# Reading a nanobody interface through its mutations

The target was the HTH-type transcriptional regulator MT1864/Rv1816-like C-terminal domain-containing protein from Halomonas anticariensis.

Target sequence, possibly a single domain: MTSRQHAERGDPRQDLVAAGVGYVAFARDNPMLFKLMFGSERPSSDDSDLVQHASGAFATLVNGVRDIRGGDPMADADGLKDIAAAWSIVHGIANLLIAGRMGFLQPLLEHDPETVLADIIVRSLPQQ

Starting nanobody, numbered sequentially rather than by an antibody scheme: EVQLVESGGGLVQPGGSLRLSCAASGGISSNSITGWFRQAPGKEREFVAAIRWGDRETAYADSVKGRFTISADNSKNTAYLQMNSLKPEDTAVYYCAKVYRNPSIDWGQGTLVTVSS

Predicted complex (target, then binder):
């Protein structure tokens, strides 16, 4: 999915969904690391590690929302809300899955986890 | 930008020990996470251990818990992986990693660990 220039033809919604699947897959593949990343009880005032890597999932999220909306989502309140919504949904899926709280999905996930996750994420996006 | 240099790999008998080092050349903050991943031949890279610098909170893969210990020395900007009770299945290239919460990973060059009779 991440093989080439972002300017090449692709469905922005499919790209955003793929990025979301990658986020959840990271958490499923590295559950203990994921818990360490987000399990701090100390309020964090240092968000530099969110923006240091343009190829990270957060940057991909921002770019995906930009491509869907046709403008910079960081520049307006609705764009920021769209970013927060998309991130919250994949973060929630990731945490619920690694905590074992979506057991009702296991039969579906056993056969084709990527397709099932993509479908879940698609249902969370605004219909356009 | 952070540069990562691993050292300490080598050949060891089953049951033996090794200590890997990962020196960082960039800034380390309280939220910084340094980790170790490994990749055995023909397998995908997998998580081994990680430590958060500010509070020394750690995480371990189940396969190494109780045998490996990760630690960090702020004065040397260096993280260590003490590997005890090594088994042939621990054979892999071990990569130091800086882990970002977005998430993404900066990789070191890798150091080979071979556990063989």
């Amino acid at each position: 999915m991440t093989s080439r220039q972002h300017a090449e033809r692709g469905d922005p919604r499919q790209d955003l969904v793929a990025a979301g699947v990658g986020y959840v897959a990271f958490a499923r593949d590295n559950p203990m690391l994921f818990k360490l990343m987000f399990g701090s009880e100390r309020p964090s005032s240092d968000d530099s590690d969110l923006v240091q890597h343009a190829s990270g999932a957060f940057a991909t999220l921002v770019n995906g929302v930009r491509d869907i909306r046709g403008g910079d989502p960081m520049a307006d309140a609705d764009g920021l809300k769209d970013i927060a919504a998309a991130w919250s949904i994949v973060h929630g899926i990731a945490n619920l899955l690694i905590a074992g709280r979506m057991g009702f999905l296991q039969p579906l996930l056993e056969h084709d986890p990527e397709t099932v996750l993509a479908d879940i994420i698609v249902r969370s996006l605004p219909q356009q | 930008e952070v540069q990562l240099v691993e050292s300490g790999g080598g050949l060891v008998q089953p049951g033996g020990s090794l200590r890997l080092s990962c020196a960082a050349s960039g800034g380390i903050s309280s939220n910084s996470i340094t980790g170790w991943f490994r990749q055995a031949p023909g397998k995908e890279r997998e998580f081994v251990a990680a430590i958060r610098w500010g509070d020394r909170e750690t995480a371990y893969a189940d396969s190494v818990k109780g045998r490996f210990t990760i630690s960090a020395d702020n004065s040397k900007n260096t993280a260590y992986l003490q590997m005890n009770s090594l088994k042939p299945e621990d054979t892999a290239v071990y990569y130091c990693a800086k882990v970002y919460r977005n998430p993404s990973i900066d990789w070191g060059q890798g150091t080979l660990v071979t556990v063989s009779s």

Every structure and binding outcome described here was predicted by computation, not measured.

## 1. I33T, R52T and A59T

With I33T, R52T and A59T, computed binding fell far below that of the starting design, which remained the reference. Binder Ile33 in CDR1 had rested against target Leu36 and Met37. In CDR2, Arg52 had touched target Leu36 and hydrogen-bonded to its backbone, while Ala59 met target Met32 and Leu36. The candidate could not be placed reliably. Small, polar threonines may suit this hydrophobic helix poorly, but no single mutation could be blamed.

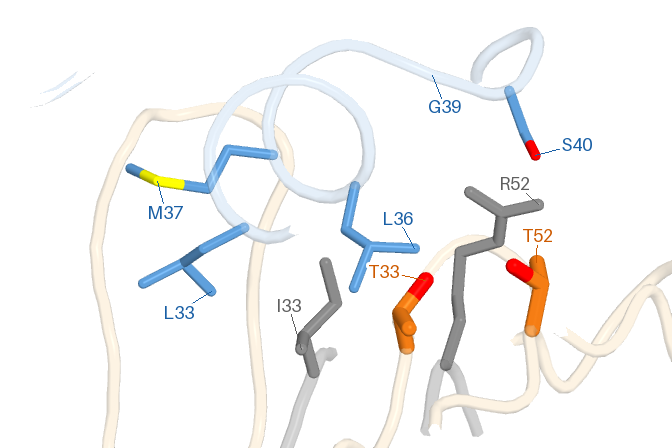
I33T and R52T are shown near target Leu33, Leu36 and Met37, with old side chains gray, new ones orange and target residues blue. The close-ups each come from a single predicted structure, whose polar contacts are dashed; some don't hold up in repeat predictions, and the text doesn't count them.

## 2. S29P

S29P reduced predicted binding and was dropped. Ser29 in the binder's CDR1 had only grazed target Asp46, and the candidate had no dependable pose. So faint a contact explains little, although proline may have restricted the loop's backbone.

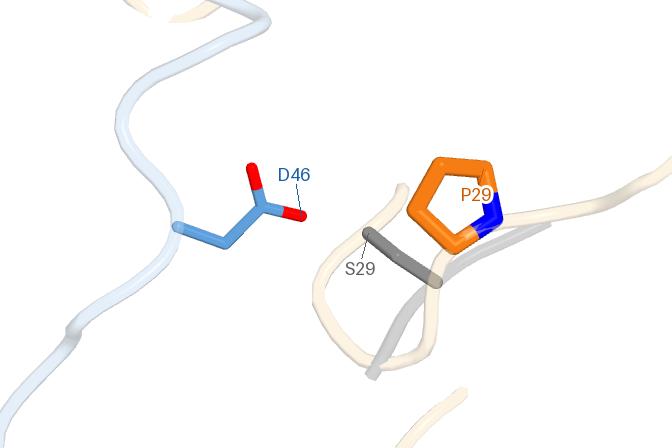
S29P is shown near target Asp46, with the candidate laid onto the reference pose.

## 3. S32Y

The S32Y candidate scored above the reference and replaced it. Binder Ser32 had lacked a steady contact, whereas Tyr32 lay against target Met37 and hydrogen-bonded to its backbone. Tyrosine's longer reach probably helped, but the pose also shifted. Binder Phe47 gained contact with target Met32, and binder Arg101 formed a backbone-to-backbone hydrogen bond with target Ala57. Meanwhile, binder Ala59 loosened from target Met32 and Leu36, and binder Val99 from target Met37.

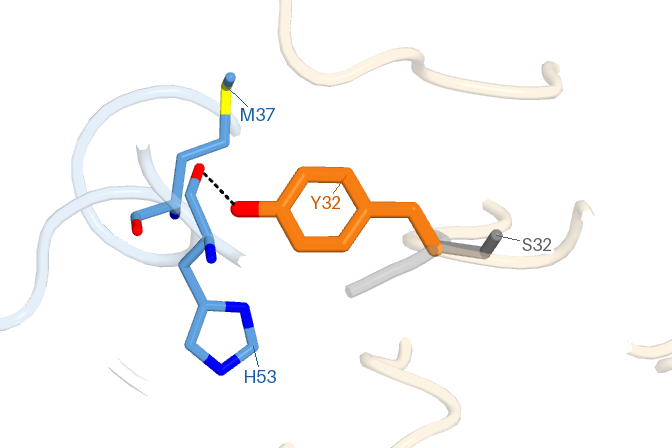
S32Y is shown with target Met37 and His53, with the old binder laid onto the new pose.

## 4. A59P and P103L

Computed binding went up with A59P and P103L, and both were carried forward. Binder Ala59 had been brushing target Met32, while Pro59 settled against target Leu36. In CDR3, Leu103 kept proline's contacts with target Phe26 and Met37 and added Tyr23. Binder Arg52 and Glu57 also gained hydrogen bonds to target Ser40. Fuller hydrophobic coverage plausibly outweighed two losses, binder Tyr32's hydrogen bond and binder Phe47's contact with target Leu33, but neither mutation was tested alone.

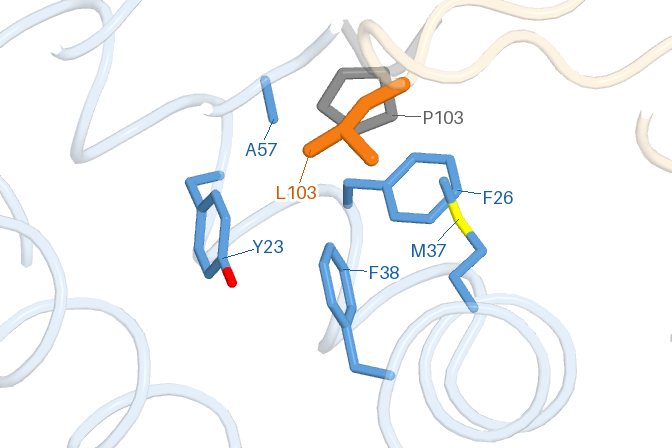
P103L is shown among target Tyr23, Phe26, Met37 and Phe38.

## 5. R52K and V99I

The predicted effect of R52K with V99I was negative, so neither was kept. Binder Lys52 preserved arginine's interactions with target Leu36 but lost the hydrogen bond to target Ser40. Binder Ile99 retained target Leu33 and also reached Met37. Lysine may bridge separate acceptors less well than arginine's broad guanidinium group, or the larger isoleucine may have crowded its site.

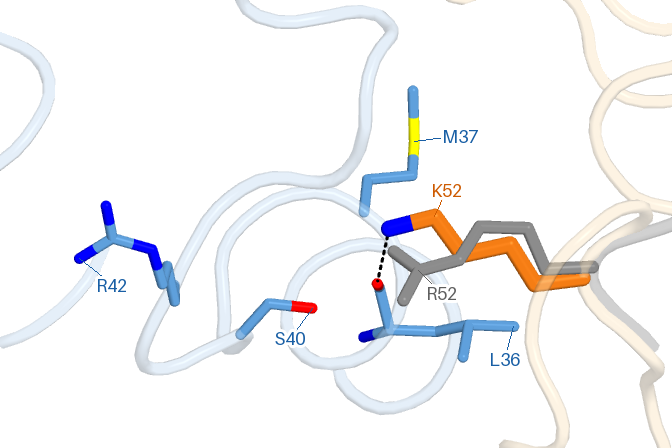
R52K is shown beside target Leu36, Met37, Ser40 and Arg42.

## 6. A50M

A50M sent computed binding sharply down and was discarded. Ala50 in the binder's CDR2 had lightly touched target Leu33 and Leu36, and with methionine no trustworthy pose emerged. Although methionine matches leucine chemically, there was probably too little room for it. A light contact need not mean an empty pocket.

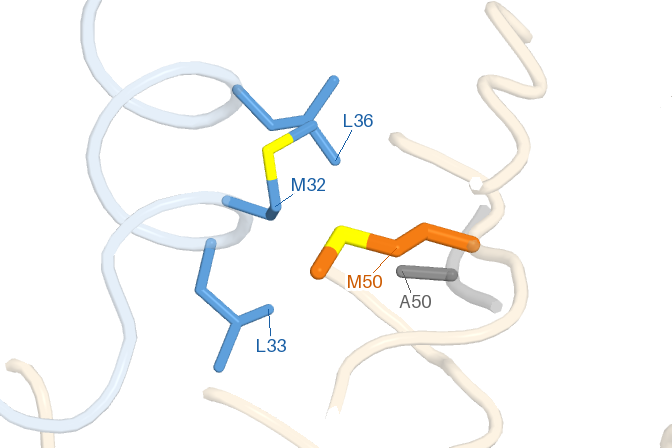
A50M is shown near target Met32, Leu33 and Leu36.

## 7. Y32I and D55P

The candidate carrying Y32I and D55P was predicted to bind worse, and the reference stood. Binder Ile32 still met target Met37, but Pro55 lost the marginal contact that Asp55 had with target Arg42. Binder Val99 gained target Phe26, while binder Arg52 lost its hydrogen bond to target Ser40. Proline may have distorted CDR2, though removing the tyrosine ring could also have mattered.

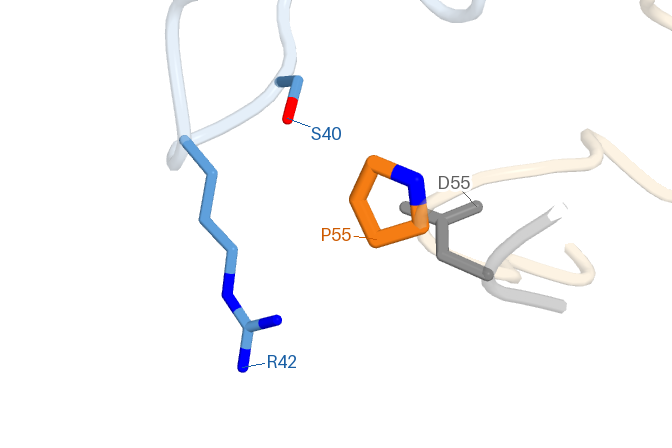
D55P is shown beside target Ser40 and Arg42.

## 8. R101K, L103V and I105D

Together, R101K, L103V and I105D scored far below the reference and were set aside. Binder Arg101 had shared a backbone hydrogen bond with target Ala57, binder Leu103 had covered target Tyr23, Phe26 and Met37, and binder Ile105 had leaned on target Phe26. The candidate's position was uncertain. Shortening one hydrophobic side chain and charging another probably suited this aromatic patch badly, and the lysine may have added to the cost.

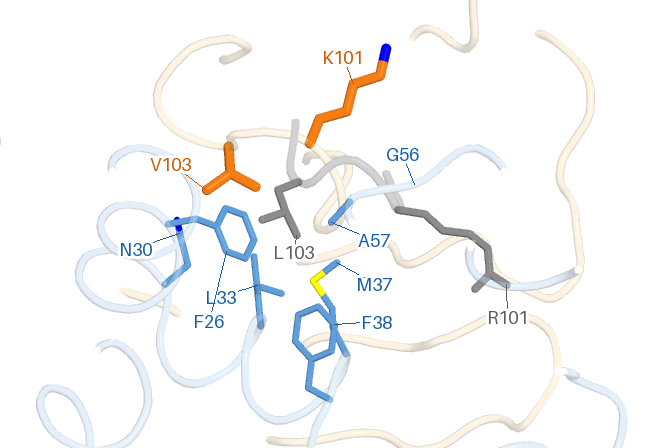
L103V and R101K are shown near target Phe26, Met37 and Ala57, with the candidate laid onto the reference pose.

## 9. R101Q

R101Q alone greatly reduced predicted binding, so arginine stayed. Binder Gln101 kept the backbone hydrogen bond to target Ala57, and binder Val99 gained target Phe26, so the contacts did not explain the drop. Charge is one possibility: in the starting design, this arginine had formed a salt bridge with target Asp49.

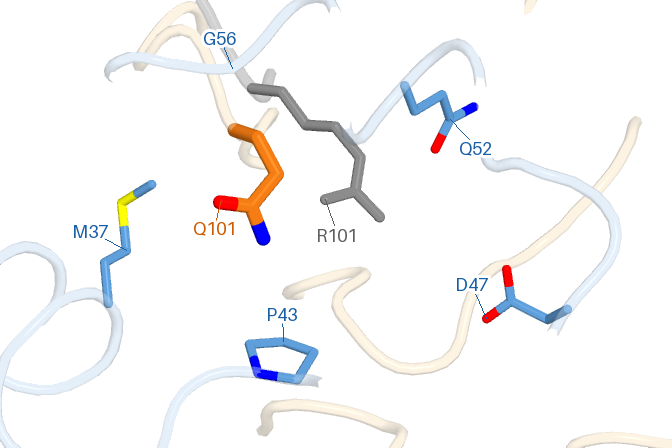
R101Q is shown with target Met37, Asp47, Gln52 and Gly56.

## 10. G54S, D55N and N102D

Predicted binding was improved by G54S, D55N and N102D, and this candidate became the reference. Where binder Gly54 had no stable partner, Ser54 hydrogen-bonded to target Ser44 and Asp46. Binder Asp55 had only skimmed target Arg42, whereas Asn55 lay against it, formed backbone-mediated hydrogen bonds with it and bonded to target Ser40. Binder Asp102 touched target Gly56, as asparagine had. Binder Arg52 traded its bond to target Ser40 for one to the backbone of target Met37.

Small, neutral polar side chains can both donate and accept hydrogen bonds, which plausibly suited this target loop. The gain nevertheless belonged to the three mutations jointly.

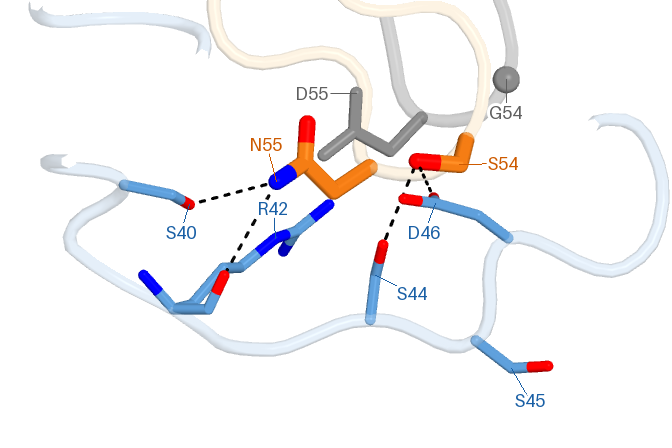
D55N and G54S are shown along target Ser40, Arg42, Ser44 and Asp46.

## 11. S30L, N31Y and R101L

S30L, N31Y and R101L had a strongly negative predicted effect and were not retained. Binder position 30 stayed free of steady contacts, and Tyr31, unlike asparagine, just reached target Asp47. Binder Leu101 kept the backbone bond to target Ala57 and met Leu50, but lost the salt bridge that Arg101 made with target Asp46 in this reference. Binder Asn55 also lost its hydrogen bonds, although binder Tyr100 gained target His53. As with R101Q, losing the positive charge was a plausible cause.

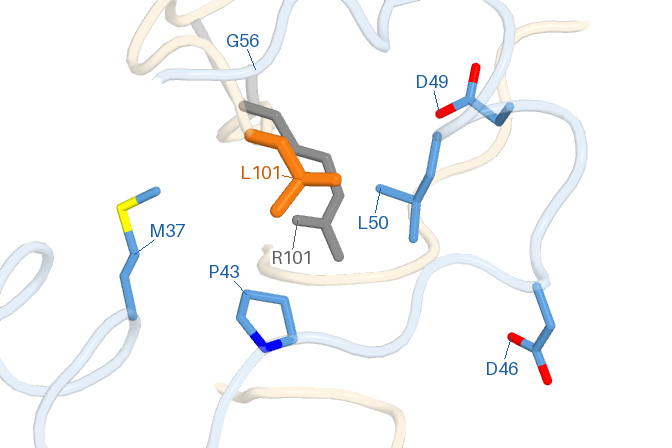
R101L is shown near target Asp46, Asp49 and Leu50.

## 12. I105R

Computed binding went down with I105R, leaving the reference in place. Binder Ile105 had rested on target Phe26, while Arg105 instead hydrogen-bonded to target Asn30, and binder Phe47 regained target Leu33. The new polar bond apparently did not repay the loss of hydrophobic cover on the ring.

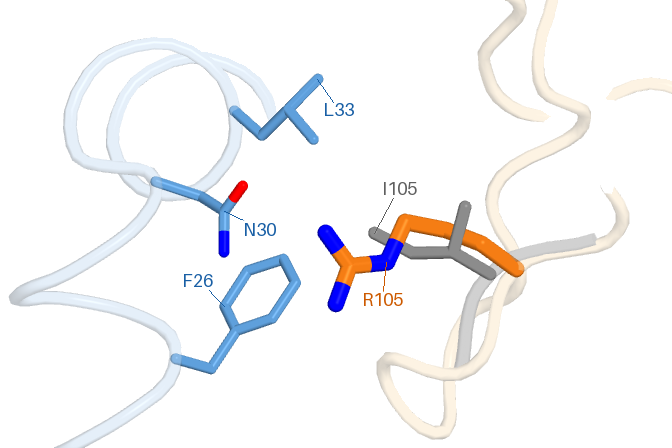
I105R is shown with target Phe26, Asn30 and Leu33.

## 13. I33Y and N55Y

The I33Y and N55Y candidate was predicted to bind far worse and was rejected. Binder Ile33 had fitted against target Leu36 and Met37, and binder Asn55 had bonded to target Ser40 and Arg42. No reliable arrangement was found for the candidate. A bulky ring could have crowded the helix, disrupted the loop's hydrogen bonds, or both.

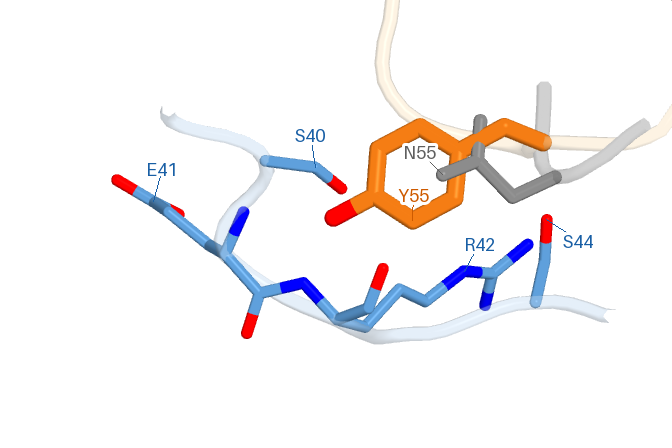
N55Y is shown near target Ser40, Glu41 and Arg42, with the candidate laid onto the reference pose.

## 14. L103Y

L103Y scored below the reference, so leucine remained. Binder Tyr103 touched the same target residues as leucine: Tyr23, Phe26, Met37 and Phe38. However, binder Asp102 lost target Gly56, binder Ile105 lost target Phe26, and binder Asn55 lost its bond to the backbone of target Arg42. The larger side chain seemed to fit only at its neighbours' expense.

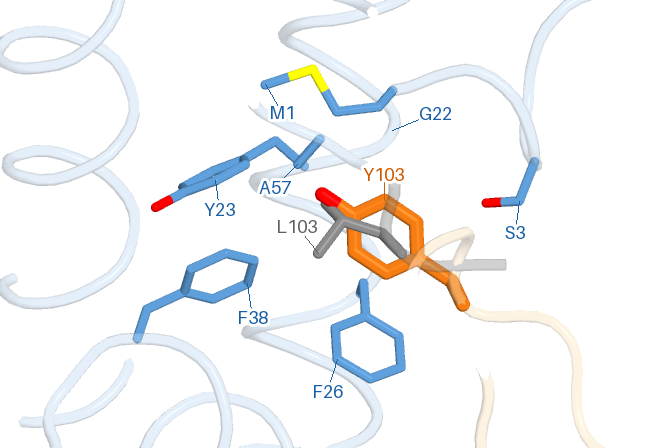
L103Y is shown among target Tyr23, Phe26, Phe38 and Ala57.

## 15. R56G, R101T and L103I

With R56G, R101T and L103I, predicted binding was much reduced, and none was kept. Binder Gly56 lost arginine's faint contact with target Arg42. Binder Thr101 made neither the salt bridge to target Asp46 nor the backbone bond to target Ala57. Binder Ile103 held target Phe26 and Met37 but missed Tyr23 and Phe38, perhaps because isoleucine branches closer to the backbone. Binder Asn55 also lost its bonds to target Arg42. Given R101Q, removing Arg101 probably contributed.

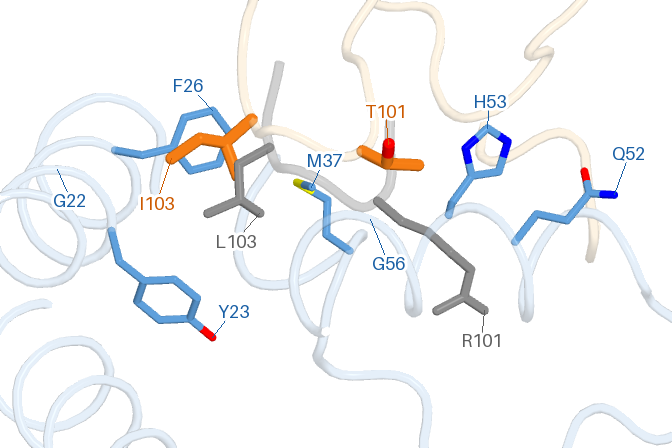
R101T and L103I are shown with target Tyr23, Phe26, Met37 and His53.

## 16. V99M

V99M lowered computed binding steeply and was discarded. Binder Val99 had sat against target Leu33, and the methionine candidate had no credible pose. This CDR3 site probably favors a compact side chain, which would also fit the decline seen when V99I accompanied R52K.

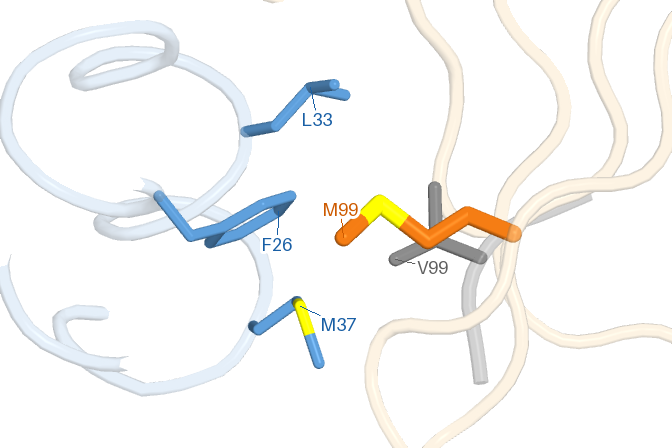
V99M is shown near target Phe26, Leu33 and Met37.

## 17. Y32L and R52S

Y32L with R52S scored far below the reference, which was retained. Binder Leu32 only brushed target Met37, where tyrosine had made firm contact. Binder Ser52 still touched target Leu36 but lacked arginine's bonds to the backbone of target Leu36 and Met37 and its salt bridge with target Asp46. Binder Asn55 lost its bonds to target Arg42, while binder Val99 gained target Phe26. Both replacements were probably too short, though their effects could not be separated.

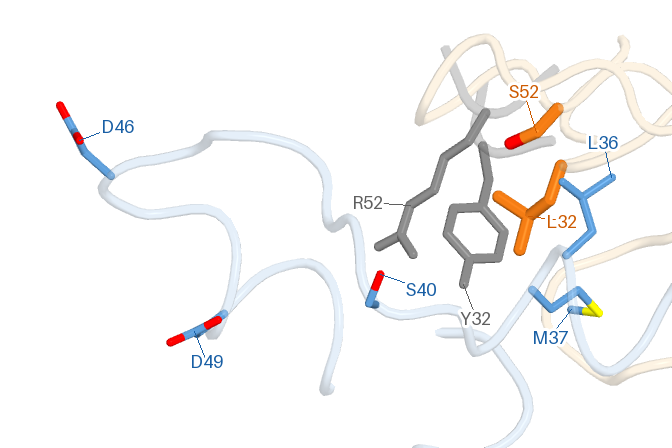
R52S and Y32L are shown with target Leu36, Met37, Ser40 and Asp46.

## 18. A50V and N55D

The predicted effect of A50V and N55D was strongly negative, and both were dropped. Binder Val50, like alanine, hardly met target Leu33 and Leu36. Binder Asp55 lost all of asparagine's contacts with target Ser40 and Arg42. Binder Glu57 also released target Leu36 and Ser40, and binder Arg52 lost its bond to target Met37, although binder Ile33 gained target Leu33. Aspartate's side chain cannot donate hydrogen bonds and may have been repelled by target Glu41, but crowding by valine could not be excluded.

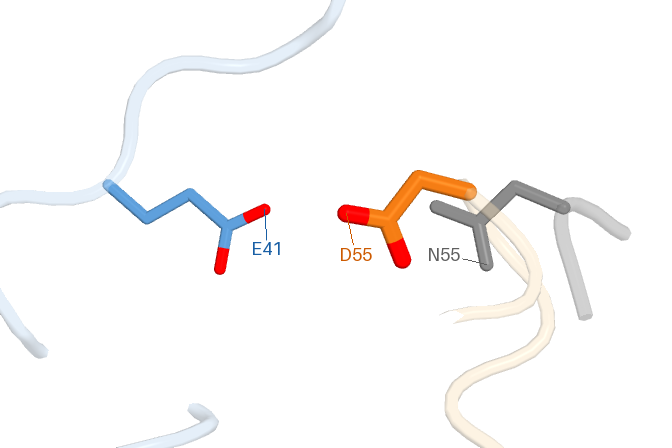
N55D is shown near target Glu41, with the old binder laid onto the new pose.

## What the predictions favored

The best design was candidate 10, carrying S32Y, G54S, D55N, A59P, N102D and P103L. It was predicted to bind far better than the start, with moderate confidence in its interface.

Final sequence: EVQLVESGGGLVQPGGSLRLSCAASGGISSNYITGWFRQAPGKEREFVAAIRWSNRETPYADSVKGRFTISADNSKNTAYLQMNSLKPEDTAVYYCAKVYRDLSIDWGQGTLVTVSS

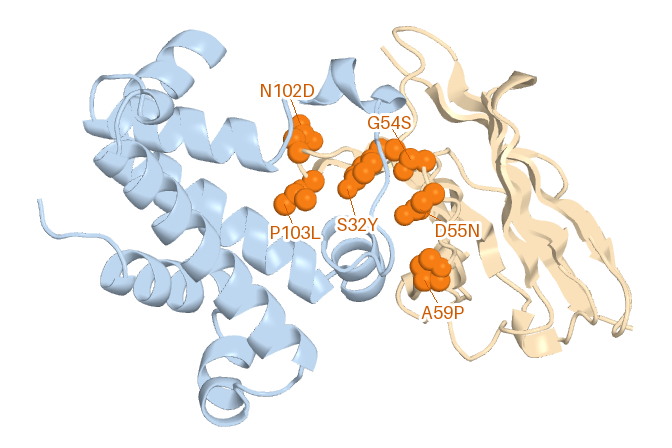
The whole final complex is shown with the target pale blue, the binder pale orange and side chains that differ from the start as orange spheres.

The predictions favored closely fitted hydrophobic side chains against the target's helices. Binder Tyr32, Ile33, Pro59 and Val99, with framework Phe37 and Phe47, covered target Met32, Leu33, Leu36 and Met37. Binder Leu103 reached the target's aromatic Tyr23, Phe26 and Phe38, with binder Ile105 sharing the Phe26 ring. Among the retained mutations, only S32Y was shown to help alone.

Along the target loop from Ser40 to Asp46, the predictions favored hydrogen bonding through binder Ser54, Asn55 and Glu57. They also favored arginine at binder positions 52 and 101, both paired with target Asp46. Every candidate that replaced either arginine scored lower, even with lysine, although only R101Q isolated such a change.

In the binder, single mutations argued against proline at 29, methionine at 50 or 99, tyrosine at 103 and arginine at 105. Combined mutations suggested, less firmly, keeping position 50 as small as alanine and avoiding threonine or tyrosine at 33, aspartate, proline or tyrosine at 55, and valine or isoleucine at 103.